# Fitting a helical minibinder to a pyridoxamine 5'-phosphate oxidase family protein

The site on this Pseudomonadota protein, a member of the pyridoxamine 5'-phosphate oxidase family, poses a mixed chemical problem. Hydrophobic side chains lie beside loops with exposed backbone, and an acid sits next to a base. A binder has to cover the greasy parts while supplying partners for the polar groups it buries. Every structure here is computed, and each change in binding is a model's estimate, not a measurement.

Target: MAKLTSQALEAWNNHDERMVLTTTSQDNAPNSIWVICAKLINDDQFVIANNAFSKTLQNINLGSRGSLLYIAPERESYQVKGTLEYHTDGPIYDDMKIWLDPKFPGKGALVLNIEEVYYGAEQVV

Starting binder, 87 residues: HLSEAEEEIRELFEMVMHTLRSMSGSSPEAILAALRELMITGELSAEQQAMLRELIQRIGSGEAATAEQAQAALRELAERYLREIQQ

The two are predicted to dock like this:
Amino acid sequence: MAKLTSQALEAWNNHDERMVLTTTSQDNAPNSIWVICAKLINDDQFVIANNAFSKTLQNINLGSRGSLLYIAPERESYQVKGTLEYHTDGPIYDDMKIWLDPKFPGKGALVLNIEEVYYGAEQVV
Amino acid sequence: HLSEAEEEIRELFEMVMHTLRSMSGSSPEAILAALRELMITGELSAEQQAMLRELIQRIGSGEAATAEQAQAALRELAERYLREIQQ
């Protein structure tokens, strides 16, 4: 598992509220959704709350990798790619229910394990 | 045995009821913002979107101005949508 660089972490700490999560079907069809409920753990995992996944959850259950695109002020845009794990109980899920605003359903915790990080076209991890 | 459409309506009901129960005492504006976020960030079916839009309209018009009134409106909508699916 890889970690965010200092620059990507700084951008993460100032990111715009809405981010894009992309998954793929087994036929390589991309599916992109807006997400707002995510937390970075140990600089190497994003945890994203499933508030209303549908096609995204189908893709996750079939072994999709994931991509998270986020942007911060002054157009600091990063794309993070990696493997996905989905939890509906256990310590990661329990921690998500603690940090997640209770108004959000939080049906499950999606973990994105960081493998690659891009700053525009440049792979920086 | 529930049809896919029935499952979708029950799923939306549970998601929105969760939100509304957590927002007791919240302003109509705060409730509307939360429900509009669900419309944006959720992967909702056409039936789910229709039902949620209807709830949003009732809150925005003042018909269901509290979280409790919105819960009652949601129950009525879910019952109606489920009846219509069964016809």

The binder presents two helices and the loop that follows helix 2. Each variant is built on the working design, the best so far, and compared with it. Swaps are always in the binder, and target residues are identified as such.

## Helix 2 and the adjoining loop

We begin with L38Y in helix 2, where the leucine only grazes target A52. The swap is predicted to stabilize binding, and it enters the working design. The tyrosine lies against target P105, probably because its ring spans a gap that leucine leaves open. Proline makes a good nonpolar partner for an aromatic face.

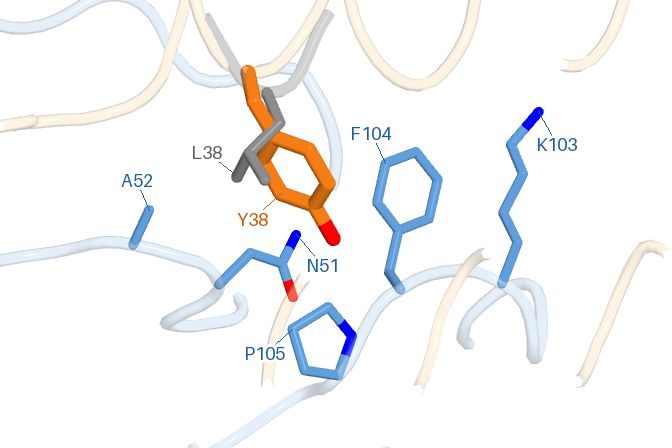
L38Y near target A52, F104 and P105, with the old side chain gray, the new one orange and target residues blue. Throughout, dashed lines are the polar contacts of just the one model drawn; only those that persist from model to model count as bonds in the text.

The next variant pairs I40Y with E43T. I40 rests on target R18 and W34. E43, in the loop, hydrogen-bonds to target N31 and T56 and to the backbone of A52 and S54 through T56, while nestling against I33 and F53. Predicted affinity falls far below that of the working design. The model cannot place this variant reliably, so there are no new contacts to read. Threonine lacks both the reach and the charge of glutamate, which makes it the likelier culprit, though the tyrosine may contribute.

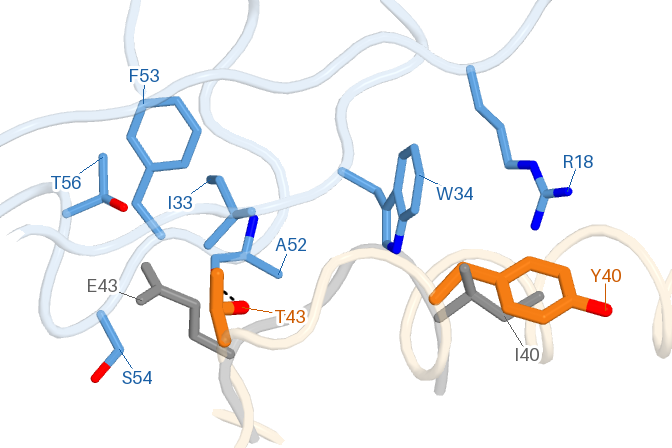
E43T and I40Y among target R18, I33, W34, F53, S54 and T56.

S22A, M23I, E37K and G42Y come together. S22 and M23 touch target K103, E37 forms a salt bridge with target R18 and leans on I36, and G42 brushes target A52. The modelled interaction suffers badly, with no dependable binding mode. A tyrosine may fit poorly where the loop had a flexible glycine, but any of these swaps could be responsible.

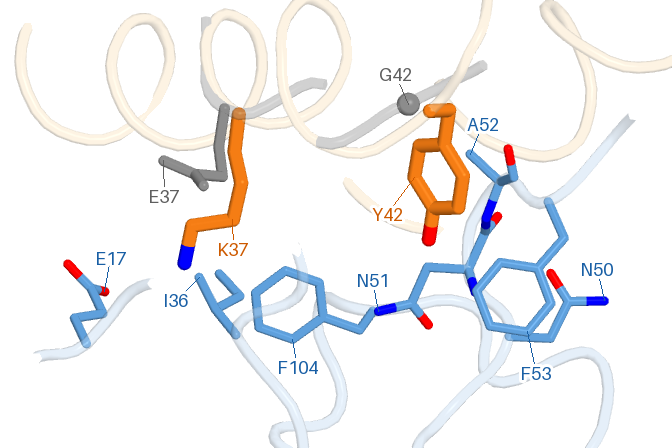
E37K and G42Y, superposed on the earlier design's pose, near target E17, I36, A52 and F53.

E37K alone reverses the charge facing target R18. With it, the binder is predicted to hold the target less tightly. The lysine bridges to target E17 instead and stays against I36. Elsewhere, binder H18 and T41 pick up packing while M15 slips off target A52. One salt bridge replaces another, so the contacts do not clearly explain the loss.

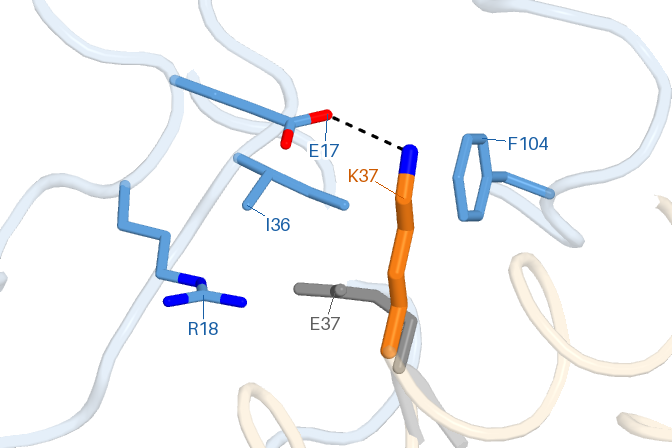
E37K beside target E17, R18 and I36.

Another variant combines E7R, S22E, E37D and I40F. E7 has no persistent partner, S22 touches target K103, E37 pairs with target R18, and I40 covers target R18 and W34. Computed affinity is about the same, so the working design stands. R7 stays free, E22 extends its packing to target P102, and F40 keeps the isoleucine's partners. The shorter D37 retains target I36 but loses the salt bridge. Either that bridge matters little or small gains offset it.

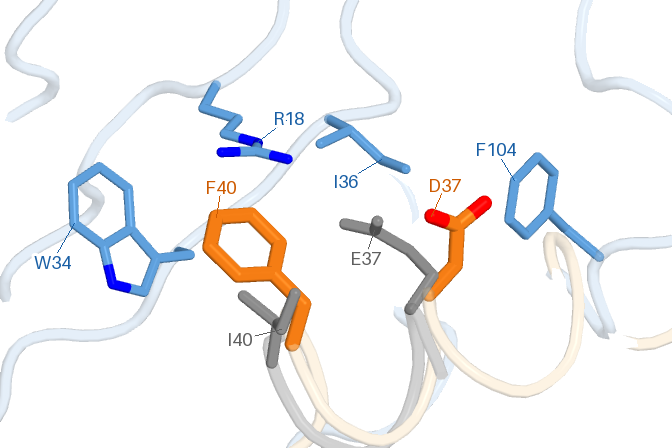
I40F and E37D near target R18, W34 and I36.

## Helix 1 and the charged patch

E8R and M15I both lie in helix 1, where E8 has no regular contact and M15 sits on target A52. This complex is predicted to be tighter, and both swaps are kept. R8 hydrogen-bonds to target S54, and I15 covers target A52 and P105. Binder H18 gains packing on target K103 and F104, while Y38 shifts from P105 to F104. The compact isoleucine may let the helix settle against this loop, though the arginine could equally deserve the credit.

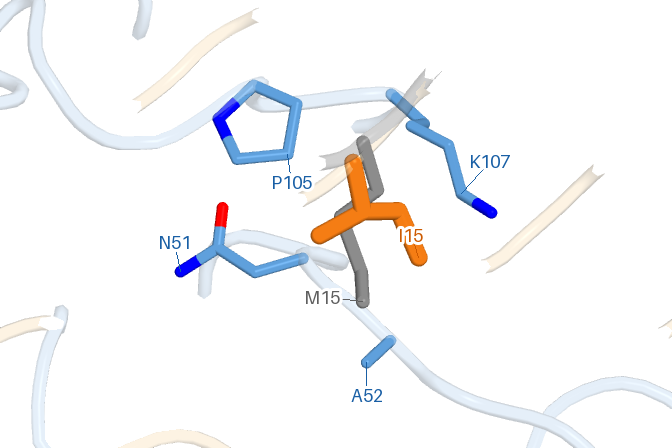
M15I near target N51, A52, P105 and K107.

On this background we see E37K again. The glutamate bridges to target R18 and touches I36, but also lies near the like-charged target E17. The swap is predicted to be strongly destabilizing, and the binder has no well-defined placement. Removing an apparent repulsion is evidently no guarantee of a gain.

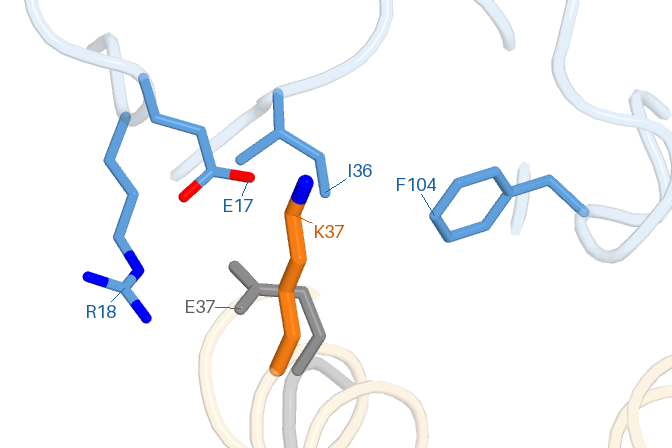
E37K, superposed on the earlier design's pose, with target E17, R18 and I36.

L2M changes a residue with no lasting target contact, and its companion S22M changes the serine against target K103. Predicted affinity rises above that of the working design, which takes on both. M2 remains unengaged, while M22 lies along target P102 and K103. Methionine plausibly suits the proline ring and the lysine's hydrocarbon stem. E22 reached the same residues in a neutral variant, however, so reach alone may not be enough.

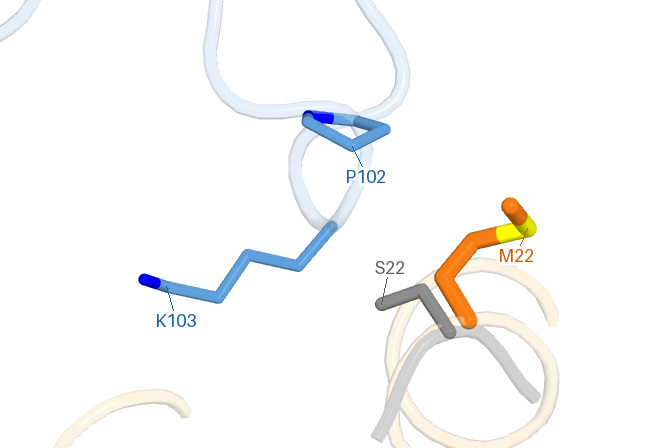
S22M beside target P102 and K103.

S24R, A33D, E37K and L44F arrive as a set. Of the old residues, only E37 consistently engages the target, at R18 and I36. The modelled interaction benefits, and the whole set is carried forward. R24 and D33 make no stable contact, K37 pairs with target E17 and keeps I36, and F44 settles on target A52. Binder T41 also gains target I36. Since E37K lost on its own, its companions probably supply the gain or make the lysine tolerable. The new phenylalanine packing is one candidate.

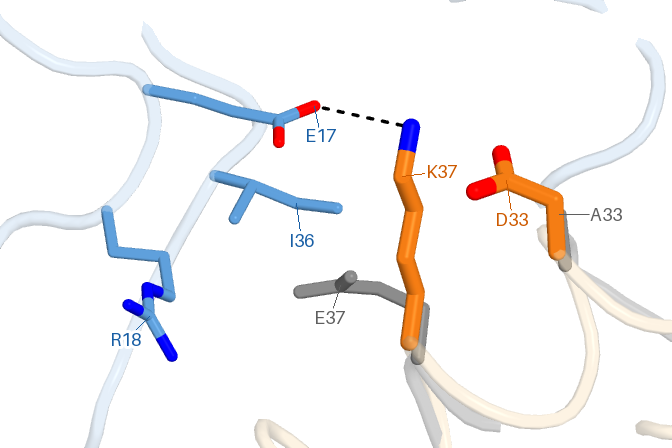
E37K and A33D near target E17, R18 and I36.

## The polar pocket and its aromatic neighbors

Y38F removes the hydroxyl from the ring on target F104, while E43Q neutralizes the glutamate held by target N31 and S54 through T56. With these swaps, modelled binding is much weaker and no trustworthy pose emerges. Glutamine has the length but replaces an acceptor oxygen with a donor group, which would suit a pocket of backbone NH groups poorly. Y38F may share the blame.

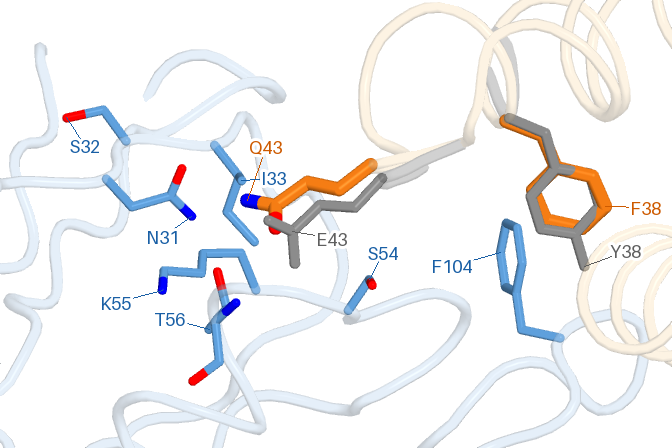
E43Q and Y38F, superposed on the earlier design's pose, near target N31, S54, K55, T56 and F104.

T41I alters the threonine on target W34 and I36, and E43T accompanies it in the hydrogen-bonded pocket. Expected affinity is far lower. I41 adds target V35, but T43 keeps only a contact with target I33 and loses all the glutamate's hydrogen bonds. Binder H18 and Y38 also lose their packing on target F104. The extra hydrophobic contact seems unable to pay for the emptied polar site.

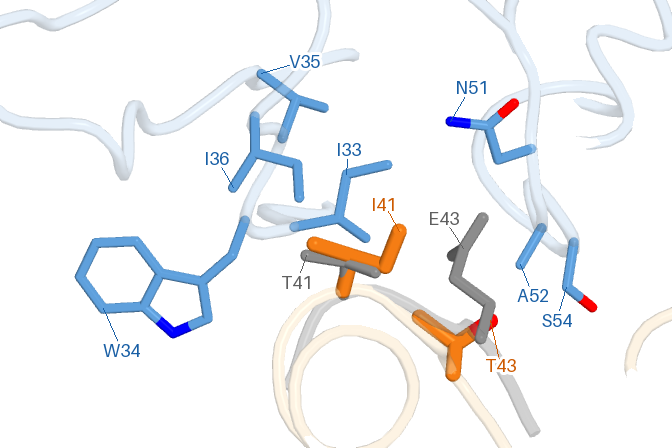
E43T and T41I near target I33, W34, V35, I36 and S54.

E11L replaces the salt-bridge partner of target K107, together with Y38F at the ring on target F104. The complex is predicted to be much weaker. L11 hardly reaches the lysine, while F38 packs on target F104 and P105. Binder H18 loses both its backbone hydrogen bond and its packing with target F104. The lost charge pair is a plausible cause, but the missing hydroxyl cannot be excluded.

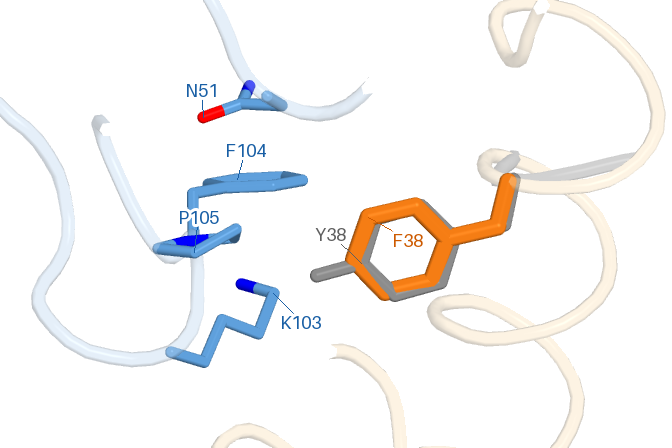
Y38F near target K103, F104 and P105.

I15F and T41Y enlarge the residues on target A52 and K107 and on target W34 and I36, respectively. The pair is predicted to destabilize binding severely. F15 touches target N51, A52 and P105, and Y41 adds target R18. Meanwhile, binder E11 loses its salt bridge and H18 its packing on target F104. The rings may be too bulky, finding partners at the expense of their neighbors.

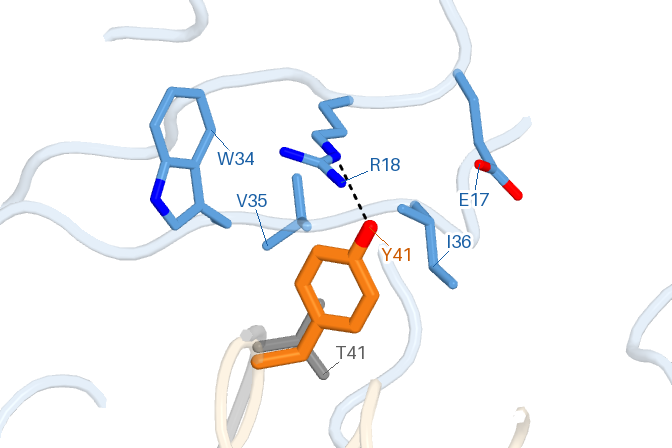
T41Y beside target R18, W34 and I36.

## Backbone contacts and the rim

T19I changes a threonine that hydrogen-bonds to the backbone of target K103, and F44E changes the ring on target A52. Computed affinity stands far below the working design's. I19, with no hydroxyl, only skims K103, and E44 finds no steady partner. Binder T41 gains a backbone hydrogen bond to target W34, but I15 leaves target A52 and H18 leaves F104. Each swap seems to put the wrong polarity in its place, though their costs cannot be separated.

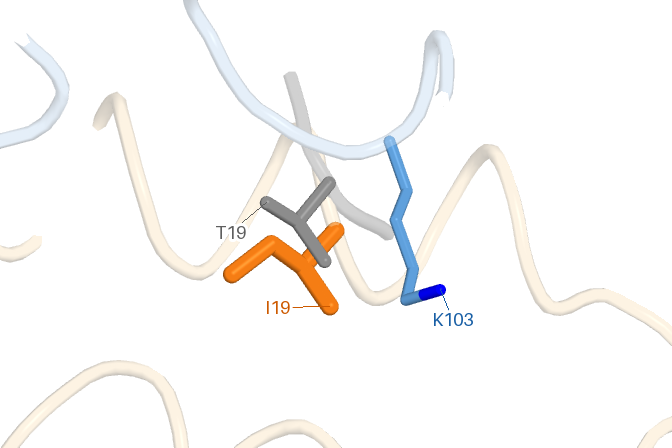
T19I beside target K103.

R8M, M23S, I40Y and E43Y are tried together. R8 now only brushes target S54, M23 rests on target K103, I40 on target W34, and E43 fills its polar pocket. The predicted interaction suffers heavily, and the pose is too uncertain to read. Tyrosine is a poor stand-in for a carboxylate, so E43Y is the natural suspect, without being isolated.

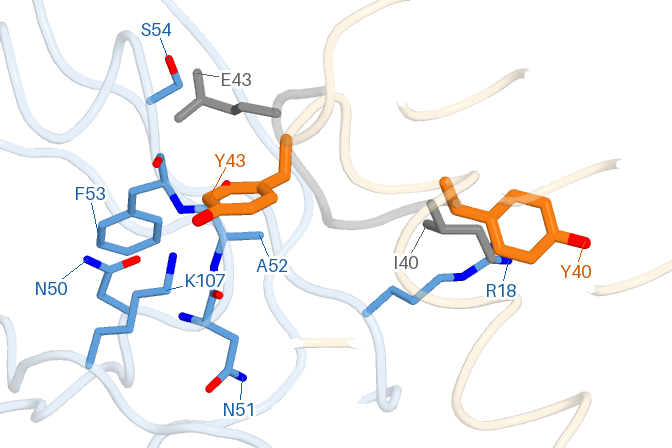
E43Y and I40Y, superposed on the earlier design's pose, near target R18, A52, F53 and S54.

K37A trims the lysine that bridges to target E17 and packs on I36. The binder is predicted to bind about as tightly, and the working design keeps its lysine. The alanine loses the bridge and scarcely touches I36. As with D37, this suggests that a salt bridge here is dispensable, although it does not explain why lysine was costly earlier.

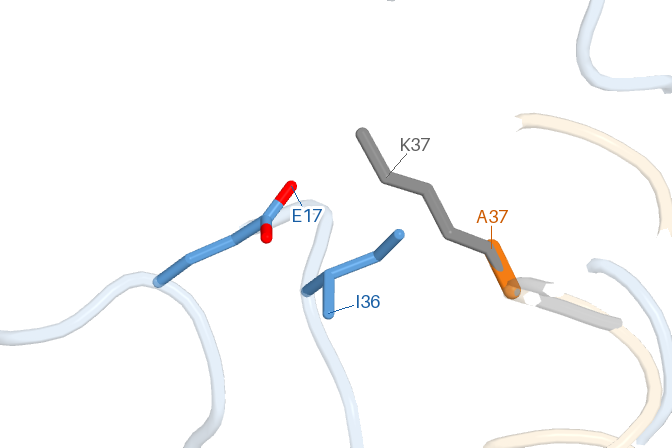
K37A with target E17 and I36.

H18Q replaces the histidine that hydrogen-bonds to the backbone of target P102 and F104 and packs along K103 through P105. With it, E43D shortens the glutamate that links target N31 to S54 through T56. Predicted affinity is much lower. Q18 keeps its bond to target P102 and its packing on P105 but loses K103 and F104. D43 preserves much of its network but no longer bonds to target N31. Even conservative swaps seem to miss the required geometry, at one position or both.

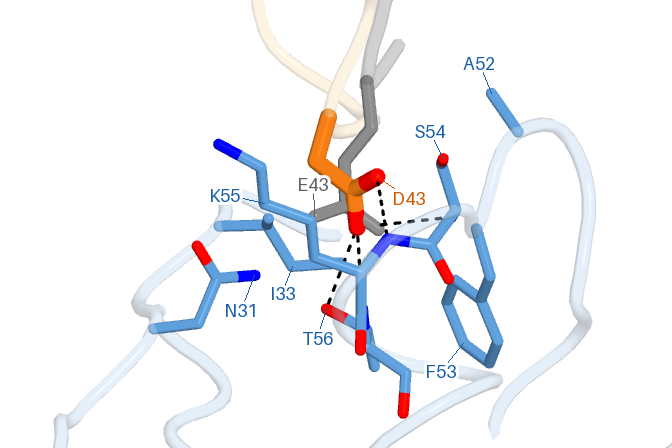
E43D among target N31, I33, F53, S54, K55 and T56.

## What the site asks for

The best design carries L2M, E8R, M15I, S22M, S24R, A33D, E37K, L38Y and L44F. It is predicted to bind far better than the starting design, with a confidently modelled interface.

Its sequence: HMSEAEERIRELFEIVMHTLRMMRGSSPEAILDALRKYMITGEFSAEQQAMLRELIQRIGSGEAATAEQAQAALRELAERYLREIQQ

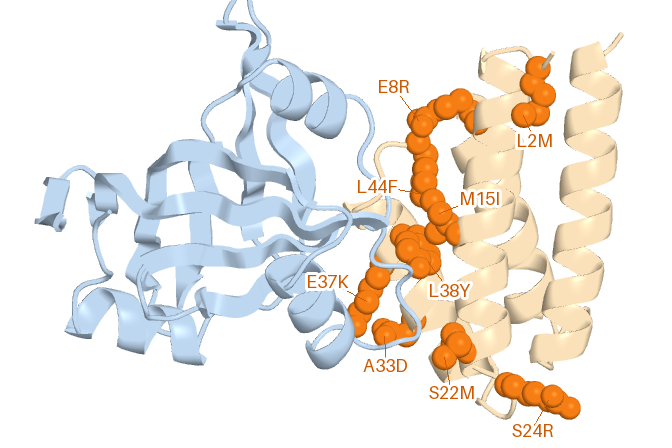
The whole final complex, with the target pale blue, the binder pale orange and side chains that differ from the start as orange spheres.

The predictions favor a glutamate at binder position 43, reaching target N31 and the backbone of S54 through T56. Every variant that replaced it fared far worse, although each carried other swaps too. Along helix 1, they favor an acid at 11 for target K107, and histidine at 18 and threonine at 19 for the backbone of target P102 through F104.

Around those polar anchors, the models prefer well-fitted packing. The clearest single gain is tyrosine at binder position 38, which ends up on target F104. With less certain individual credit, isoleucine at 15 and phenylalanine at 44 cover target A52, methionine at 22 lies on target P102 and K103, and I40 and T41 meet target W34.

The predictions argue against trading polar anchors for hydrophobic bulk, adding rings at 15 and 41 together, or putting a charge at 44 while removing the hydroxyl at 19. Position 37 appears not to need a salt bridge, and whether it tolerates lysine depends on the rest of the binder.